# A minibinder at a nonpolar patch on a YggS family enzyme

A protein surface that is greasy in the middle and polar at the edges poses a double problem. The middle rewards side chains that fill space and exclude water, while the rim asks for matching charge and polarity. The target here, a YggS family pyridoxal phosphate-dependent enzyme from Neisseria gonorrhoeae, presents such a surface, and the binder is a 74-residue minibinder built of helices and a connecting loop. All structures and outcomes below were computed, none was measured, and whether any candidate truly binds is unknown.

Target sequence: GQRDCGENYIQEWYGKTEELADLTDIVWHVIGDVQSNKTKFVAERAHWVHTVCRLKTAVRLSRQRRSLMPPLQVCVEVNIAGEAAKHGVAPEEAVALAVEVAKLPNLVVRGLMCVAKANSSETELKTQFQTMQKLLADLNAAGVKADVLSMGMSDDMPAAIECGATHVRIGSAIFGKRG

Starting binder sequence: DLYRLYEEASRLIKETLEKYPKYMTSDEKKALKVFYKLAEKYLKTGEAPKYFMVRNIKLAAKYIRQKAIERKNQ

Predicted complex (target, then binder):
Amino acid sequence: GQRDCGENYIQEWYGKTEELADLTDIVWHVIGDVQSNKTKFVAERAHWVHTVCRLKTAVRLSRQRRSLMPPLQVCVEVNIAGEAAKHGVAPEEAVALAVEVAKLPNLVVRGLMCVAKANSSETELKTQFQTMQKLLADLNAAGVKADVLSMGMSDDMPAAIECGATHVRIGSAIFGKRG
Amino acid sequence: DLYRLYEEASRLIKETLEKYPKYMTSDEKKALKVFYKLAEKYLKTGEAPKYFMVRNIKLAAKYIRQKAIERKNQ
Repeated sequence: GQRDCGENYIQEWYGKTEELADLTDIVWHVIGDVQSNKTKFVAERAHWVHTVCRLKTAVRLSRQRRSLMPPLQVCVEVNIAGEAAKHGVAPEEAVALAVEVAKLPNLVVRGLMCVAKANSSETELKTQFQTMQKLLADLNAAGVKADVLSMGMSDDMPAAIECGATHVRIGSAIFGKRG
Repeated sequence: DLYRLYEEASRLIKETLEKYPKYMTSDEKKALKVFYKLAEKYLKTGEAPKYFMVRNIKLAAKYIRQKAIERKNQ
């Protein structure tokens, strides 16, 4: 998983964005864990964060994102398989968190993200991704206009696309609708 | 023209898989094979993914091809 994207990835990424500041067509996606003490770097340089799973993190990002910048595009990460060692909010808590995050200034909740359980069967993958579809529908029914399902990488990509993925991961690259 | 875009995607992917197999990662090859099947399904049946558009298929294929070319030329 993305468990070690934290402090070293954020600081290394932050330095890289400074070196590449004149390349204004780059869209920076944070897909690793955003530790509380690293939210400032993310709020200053990222365009998307896929890994929000606590309101405290979102509040910090909201306060640190300058109002003159485009709003930070946010996905709430869902621990879709309930694995205790994995990041993400429990599925039953995802919509409530996303609704609270959507109230914060300088952020836009675009939708939800998950990483499917490793070594899942096709049936297990479809169940996980169909749960994500339902959570996105529930989020919209709760009044948050969200249109992103960030899911699918490697072997689970066909099931993810079949179940409505809008953004997929291939290595370190994200492919999907930008705006 | 959606048919033409899928036809171009299918051709790009097939050529990339044929020309650069040793210069792609396993994940990149798997992704291209998935995209090839989606493109061929559209060309045969008219069925396309609802939310993952052909433009993104083409962008991903071009990205993977460019990385493969760079690795070959190293």

The middle of the target site was formed by M157, P158, I161, V168, I170, A173 and F175. Around it lay S154 and D155, a loop containing G164, A165 and T166, and the terminal K177. In the starting model, binder helix 2 placed A31, V34, F35 and L38 over the nonpolar residues, while K30 formed a salt bridge with target D155 and D27 a hydrogen bond with target S154. The binder loop contributed P49, Y51 and F52, and helix 3 contributed N56, A60, Y63 and I64. Each candidate below was built on the running best, which at first was this starting design.

1. Relative to the running best, E28Q/L38I/A60S was predicted to strongly disfavor complex formation with the target. In helix 2, E28 had only grazed target I170, while L38 had covered I161; in helix 3, A60 had rested on F175. With all three mutations, the model no longer settled on a trustworthy arrangement. A60S put a polar group against an aromatic ring, which may have hurt, but the three effects cannot be separated. The starting design remained the running best.

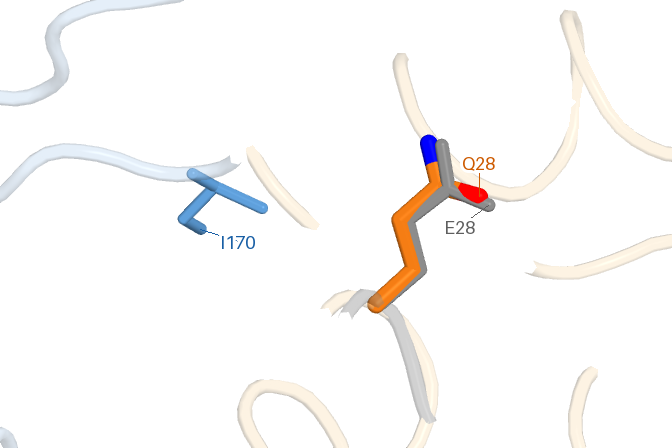
Close-up of E28Q laid onto the earlier design's pose, with the old side chain gray, the new one orange and target residue I170 blue. Throughout, dashed lines are the polar contacts of just the one model drawn; some don't hold up in repeat predictions, and the text doesn't count them.

2. Annotation for L5M/Y51E/Q66N: affinity-enhancing, by prediction. L5 in helix 1 and Q66 in helix 3 had no steady contact with the target, and their replacements had none either. In the loop, Y51 had lain against target G164; E51 touched both G164 and T166. Elsewhere, A31 gave up its contact with M157 but kept I170. An acidic side chain may suit a loop that lies near the positively charged K177, though the gain belongs to the three mutations together. All three were carried forward.

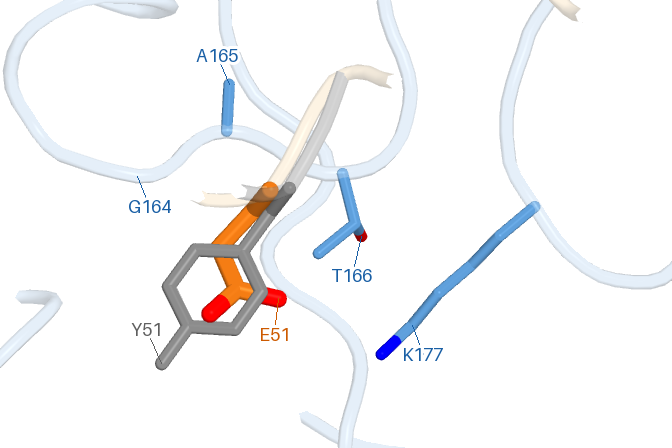
Close-up of Y51E, with target residues G164, A165, T166 and K177.

3. Under E51K, the interface with the target was predicted to become much weaker. The new lysine still reached G164 and T166, the same two target residues that E51 had touched, so the list of contacts does not account for the drop. What changed was the sign of the charge, and a lysine near target K177 may have met repulsion where a glutamate would not. E51 was kept.

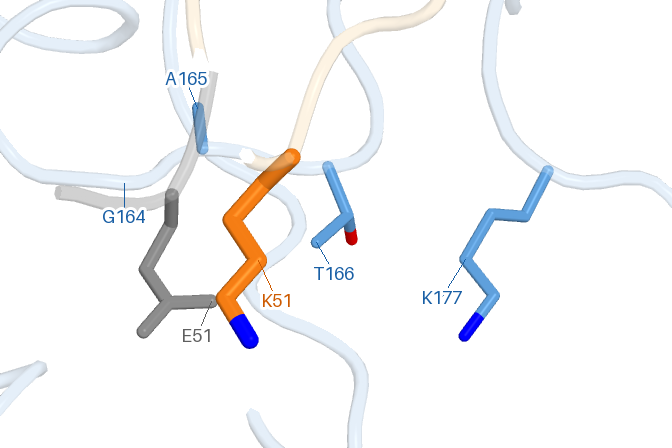
Close-up of E51K, with target residues G164, A165, T166 and K177.

4. Relative to the running best, K22N was predicted to strongly disfavor complex formation with the target. K22 sat in a binder loop away from the interface, with no steady target contact before the change. Afterward the whole predicted complex lost its definition. Nothing in the contacts explains why so remote a mutation should matter this much. K22 stayed in place.

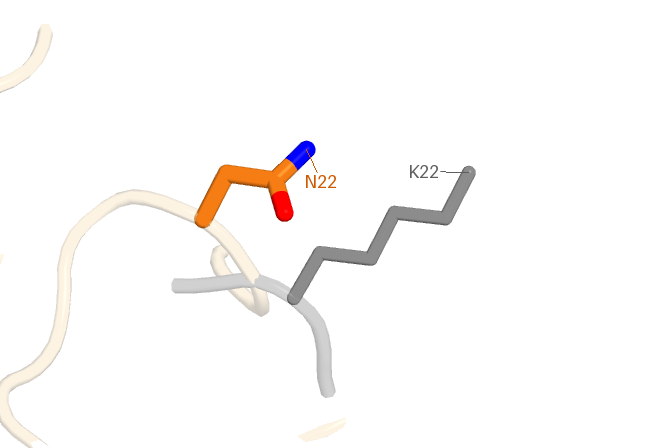
Close-up of K22N, with no target residue near enough to be drawn.

5. Annotation for K22N/L59I: affinity-enhancing, by prediction. N22 again had no steady contact with the target. In helix 3, L59 had only brushed target F175, whereas I59 rested firmly against it. Isoleucine is as nonpolar as leucine but differently branched, and that shape may have suited the aromatic surface better. Since K22N alone had fared far worse on the same background, L59I appears to have mattered here, although it was not tried by itself. Both mutations were carried forward.

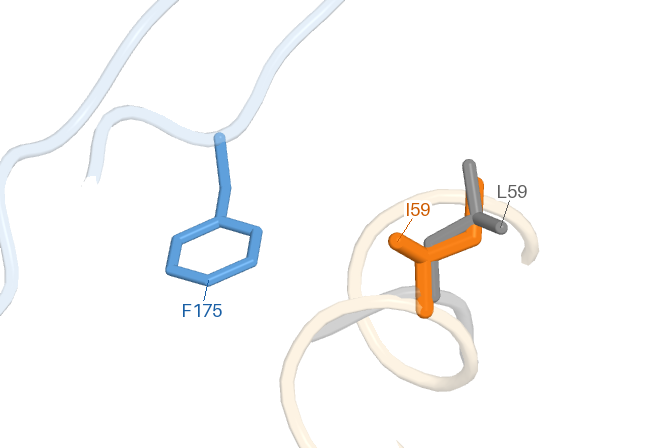
Close-up of L59I, with target residue F175.

6. Under E28D/I64V, the interface with the target was predicted to become much weaker. Both residues had met target I170, E28 marginally from helix 2 and I64 more fully from helix 3. No dependable placement of the binder remained. Each mutation shortened a side chain, so lost reach toward I170 is a possible cause, but the pair does not show which change weighed more. E28 and I64 were retained.

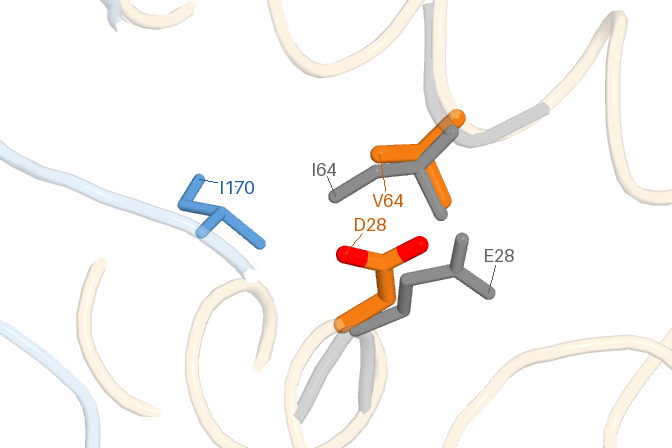
Close-up of E28D and I64V laid onto the earlier design's pose, with target residue I170.

7. Relative to the running best, K30F/F52L was predicted to strongly disfavor complex formation with the target. K30 had paired its positive charge with target D155, and loop residue F52 had covered I161, V168 and F175. The altered binder could not be placed with confidence. Phenylalanine cannot form a salt bridge, and leucine lacks an aromatic ring, so either loss could have contributed. Neither mutation was kept.

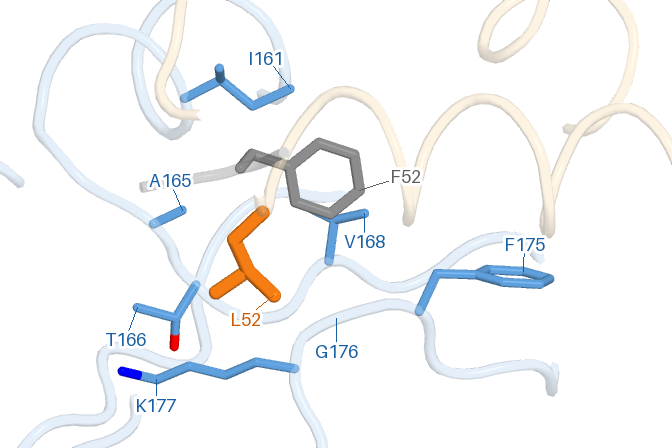
Close-up of F52L laid onto the earlier design's pose, with target residues I161, A165, T166, V168, F175, G176 and K177.

8. Annotation for E28D/K30N: strongly affinity-reducing, by prediction. E28 had made its slight contact with I170, and K30 its salt bridge with D155. With both helix 2 residues changed, the predicted binding arrangement fell apart. Asparagine is polar but uncharged, so it could not replace the ionic pairing with D155; that is a plausible reason, though E28D may have shared in the effect. The running best stood unchanged.

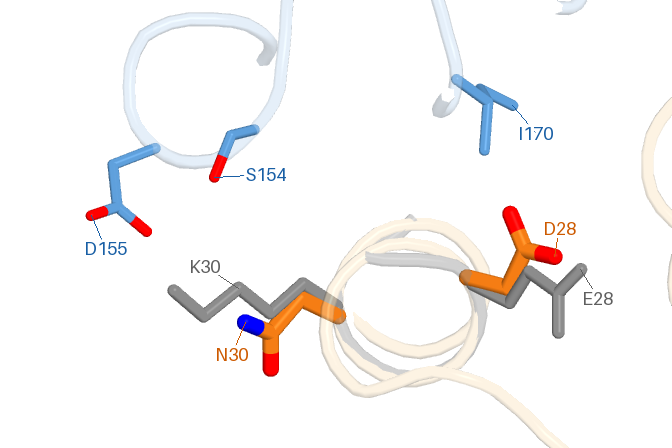
Close-up of K30N and E28D laid onto the earlier design's pose, with target residues S154, D155 and I170.

9. Under D27K/I64L, the interface with the target was predicted to become much weaker. By this stage D27 made only light contact with target S154, I170 and G171, while I64 lay against I170. After the changes, no reliable complex was modelled. D27K reversed a charge at the polar rim, which may have been costly, and I64L altered the fit in the nonpolar middle; their shares remain unknown. D27 and I64 were retained.

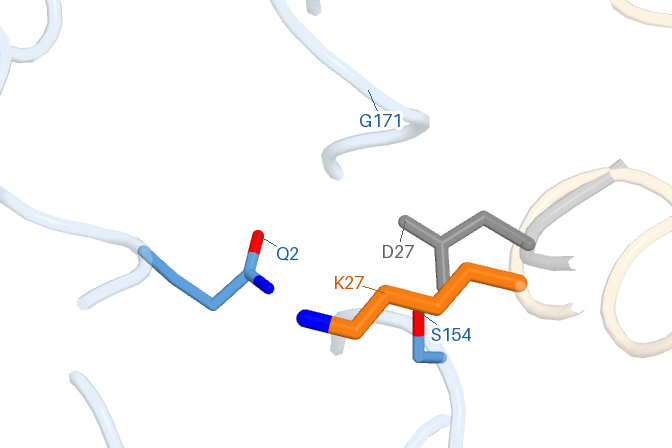
Close-up of D27K, with target residues Q2, S154 and G171.

10. Relative to the running best, A31L/P49H/Y63F was predicted to strongly disfavor complex formation with the target. A31 had rested on I170, P49 on I161, and Y63 on A173 and F175. The combination left no convincing pose. Leucine is much bulkier than alanine and may have crowded the helix 2 contact, while P49H placed a more polar side chain beside I161, but the three changes arrived together. None was carried forward.

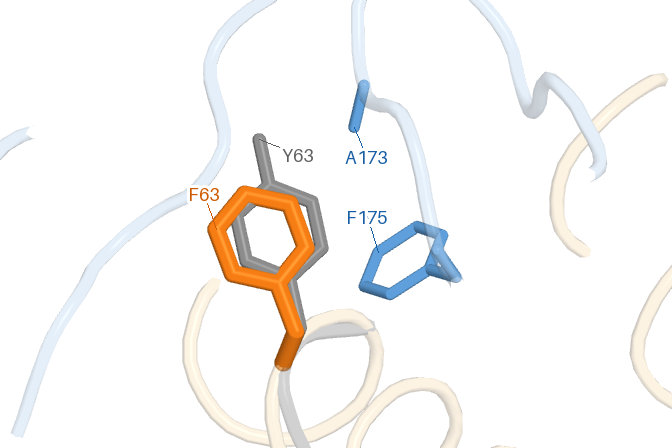
Close-up of Y63F laid onto the earlier design's pose, with target residues A173 and F175.

11. Annotation for E51M/F52Y: strongly affinity-reducing, by prediction. These neighboring loop residues had covered different ground, E51 at G164 and T166, F52 at I161, V168 and F175. The model lost its grip on both areas. Methionine removed the negative charge at position 51, and tyrosine added a polar hydroxyl at position 52; either could have been unwelcome. The running best kept E51 and F52.

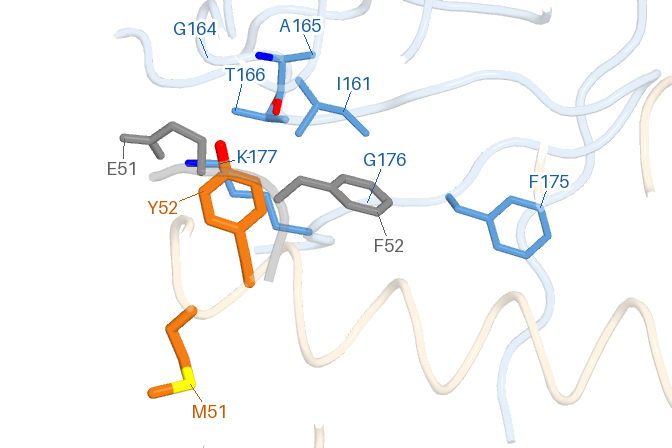
Close-up of F52Y and E51M laid onto the earlier design's pose, with target residues I161, G164, A165, T166, F175, G176 and K177.

12. Under I59F/I64V, the interface with the target was predicted to become much weaker. In helix 3, I59 had rested on F175 and I64 on I170. Once both were replaced, the predicted complex was no longer credible. One side chain grew and the other shrank, so the nonpolar fit may have been upset in two places, with no way to divide the blame. Both isoleucines stayed.

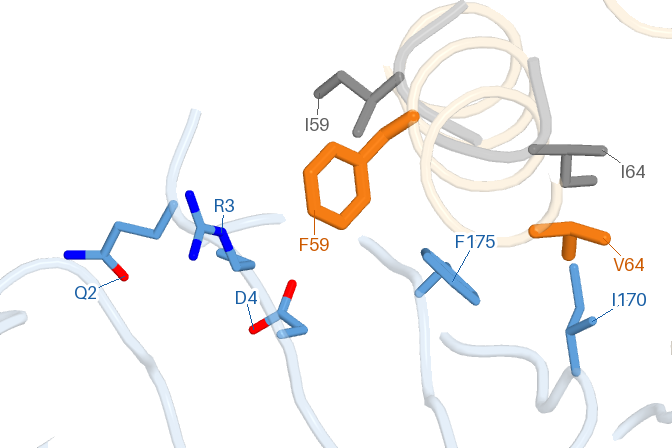
Close-up of I59F and I64V, with target residues Q2, R3, D4, I170 and F175.

13. Relative to the running best, F52I was predicted to strongly disfavor complex formation with the target. This time F52 was the only residue altered, so the effect could be assigned to it. The phenylalanine had spanned I161, V168 and F175; with isoleucine, no firm pose survived. Isoleucine is nonpolar but smaller and not aromatic, which suggests that greasiness alone was insufficient here. F52 was retained.

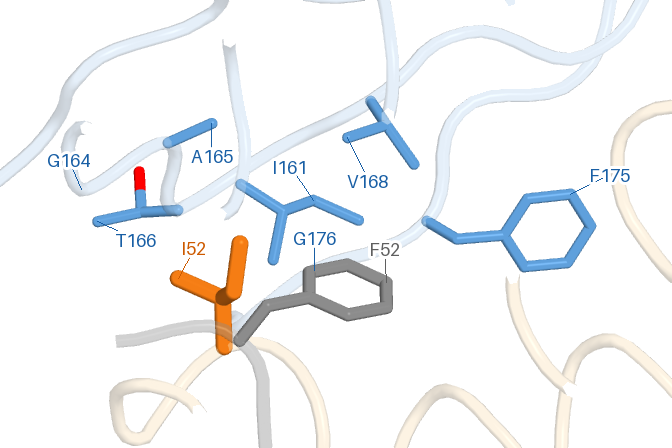
Close-up of F52I laid onto the earlier design's pose, with target residues I161, G164, A165, T166, V168, F175 and G176.

14. Annotation for Y63F: affinity-neutral, by prediction. Y63 had lain against target A173 and F175, and F63 did the same. The two side chains share an aromatic ring and differ by one hydroxyl, which therefore seems to have contributed little. The result also makes Y63F an unlikely sole cause of the collapse seen when it accompanied A31L and P49H. With no gain predicted, Y63 remained in the running best.

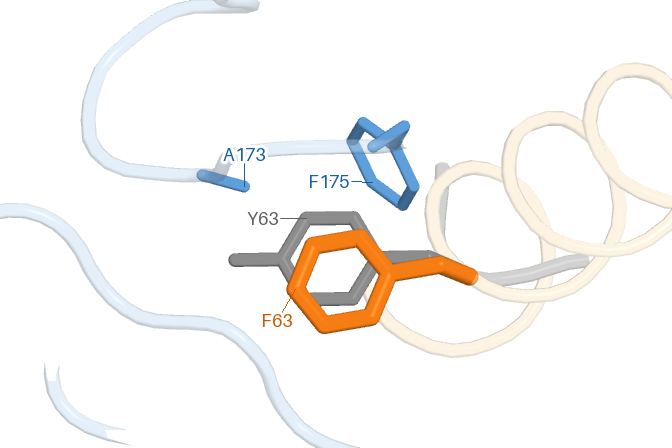
Close-up of Y63F, with target residues A173 and F175.

15. Under M53S, the interface with the target was predicted to become stronger. M53 belonged to the binder loop, next to the crucial F52, yet neither it nor S53 made steady contact with the target. The improvement was therefore clear in the prediction but unexplained by the contacts. S53 was carried forward.

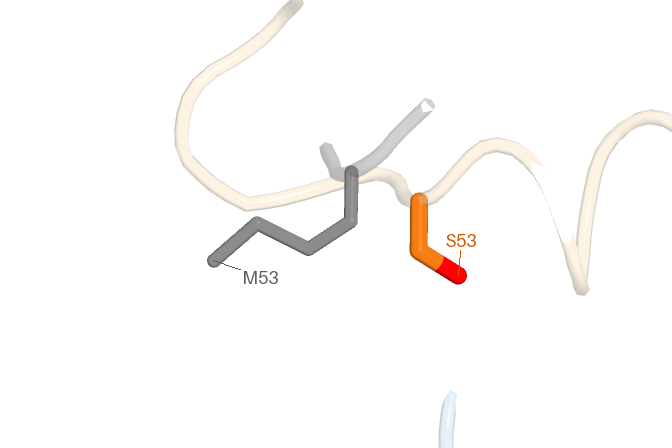
Close-up of M53S, with no target residue near enough to be drawn.

That candidate was the overall best, and it was predicted to be far better than the starting design. It carried L5M, K22N, Y51E, M53S, L59I and Q66N.

Final binder sequence: DLYRMYEEASRLIKETLEKYPNYMTSDEKKALKVFYKLAEKYLKTGEAPKEFSVRNIKIAAKYIRNKAIERKNQ

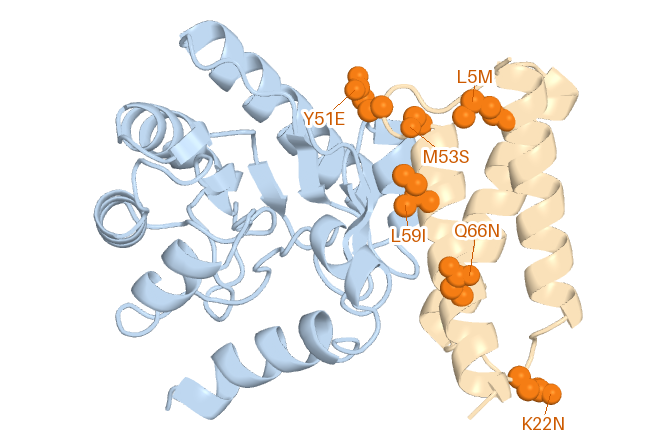
The whole final complex, with the target pale blue, the binder pale orange and the side chains that differ from the start shown as orange spheres.

What the predictions favor at this target is a nonpolar core with a correctly charged rim. Position 52 gives the firmest lesson: it calls for phenylalanine against I161, V168 and F175. Isoleucine failed there alone, and leucine and tyrosine failed in company. Around it, A31, V34, F35, L38, P49, A60 and I64 supply the remaining nonpolar cover. V34 and F35 were never varied, and replacements at the others were tried only in combinations, so keeping them is prudent rather than proven. Position 59 appears to suit isoleucine, and position 63 needs an aromatic ring more than a hydroxyl.

At the rim, position 51 favors glutamate near G164, T166 and K177, and lysine there should be avoided. Position 30 favors a lysine to pair with D155; both uncharged replacements fared badly, though always beside another mutation. Retaining D27 and E28 is likewise the cautious choice. Finally, positions without target contact are not automatically free: K22N was harmful alone yet acceptable with L59I, and M53S helped for reasons the contacts do not reveal.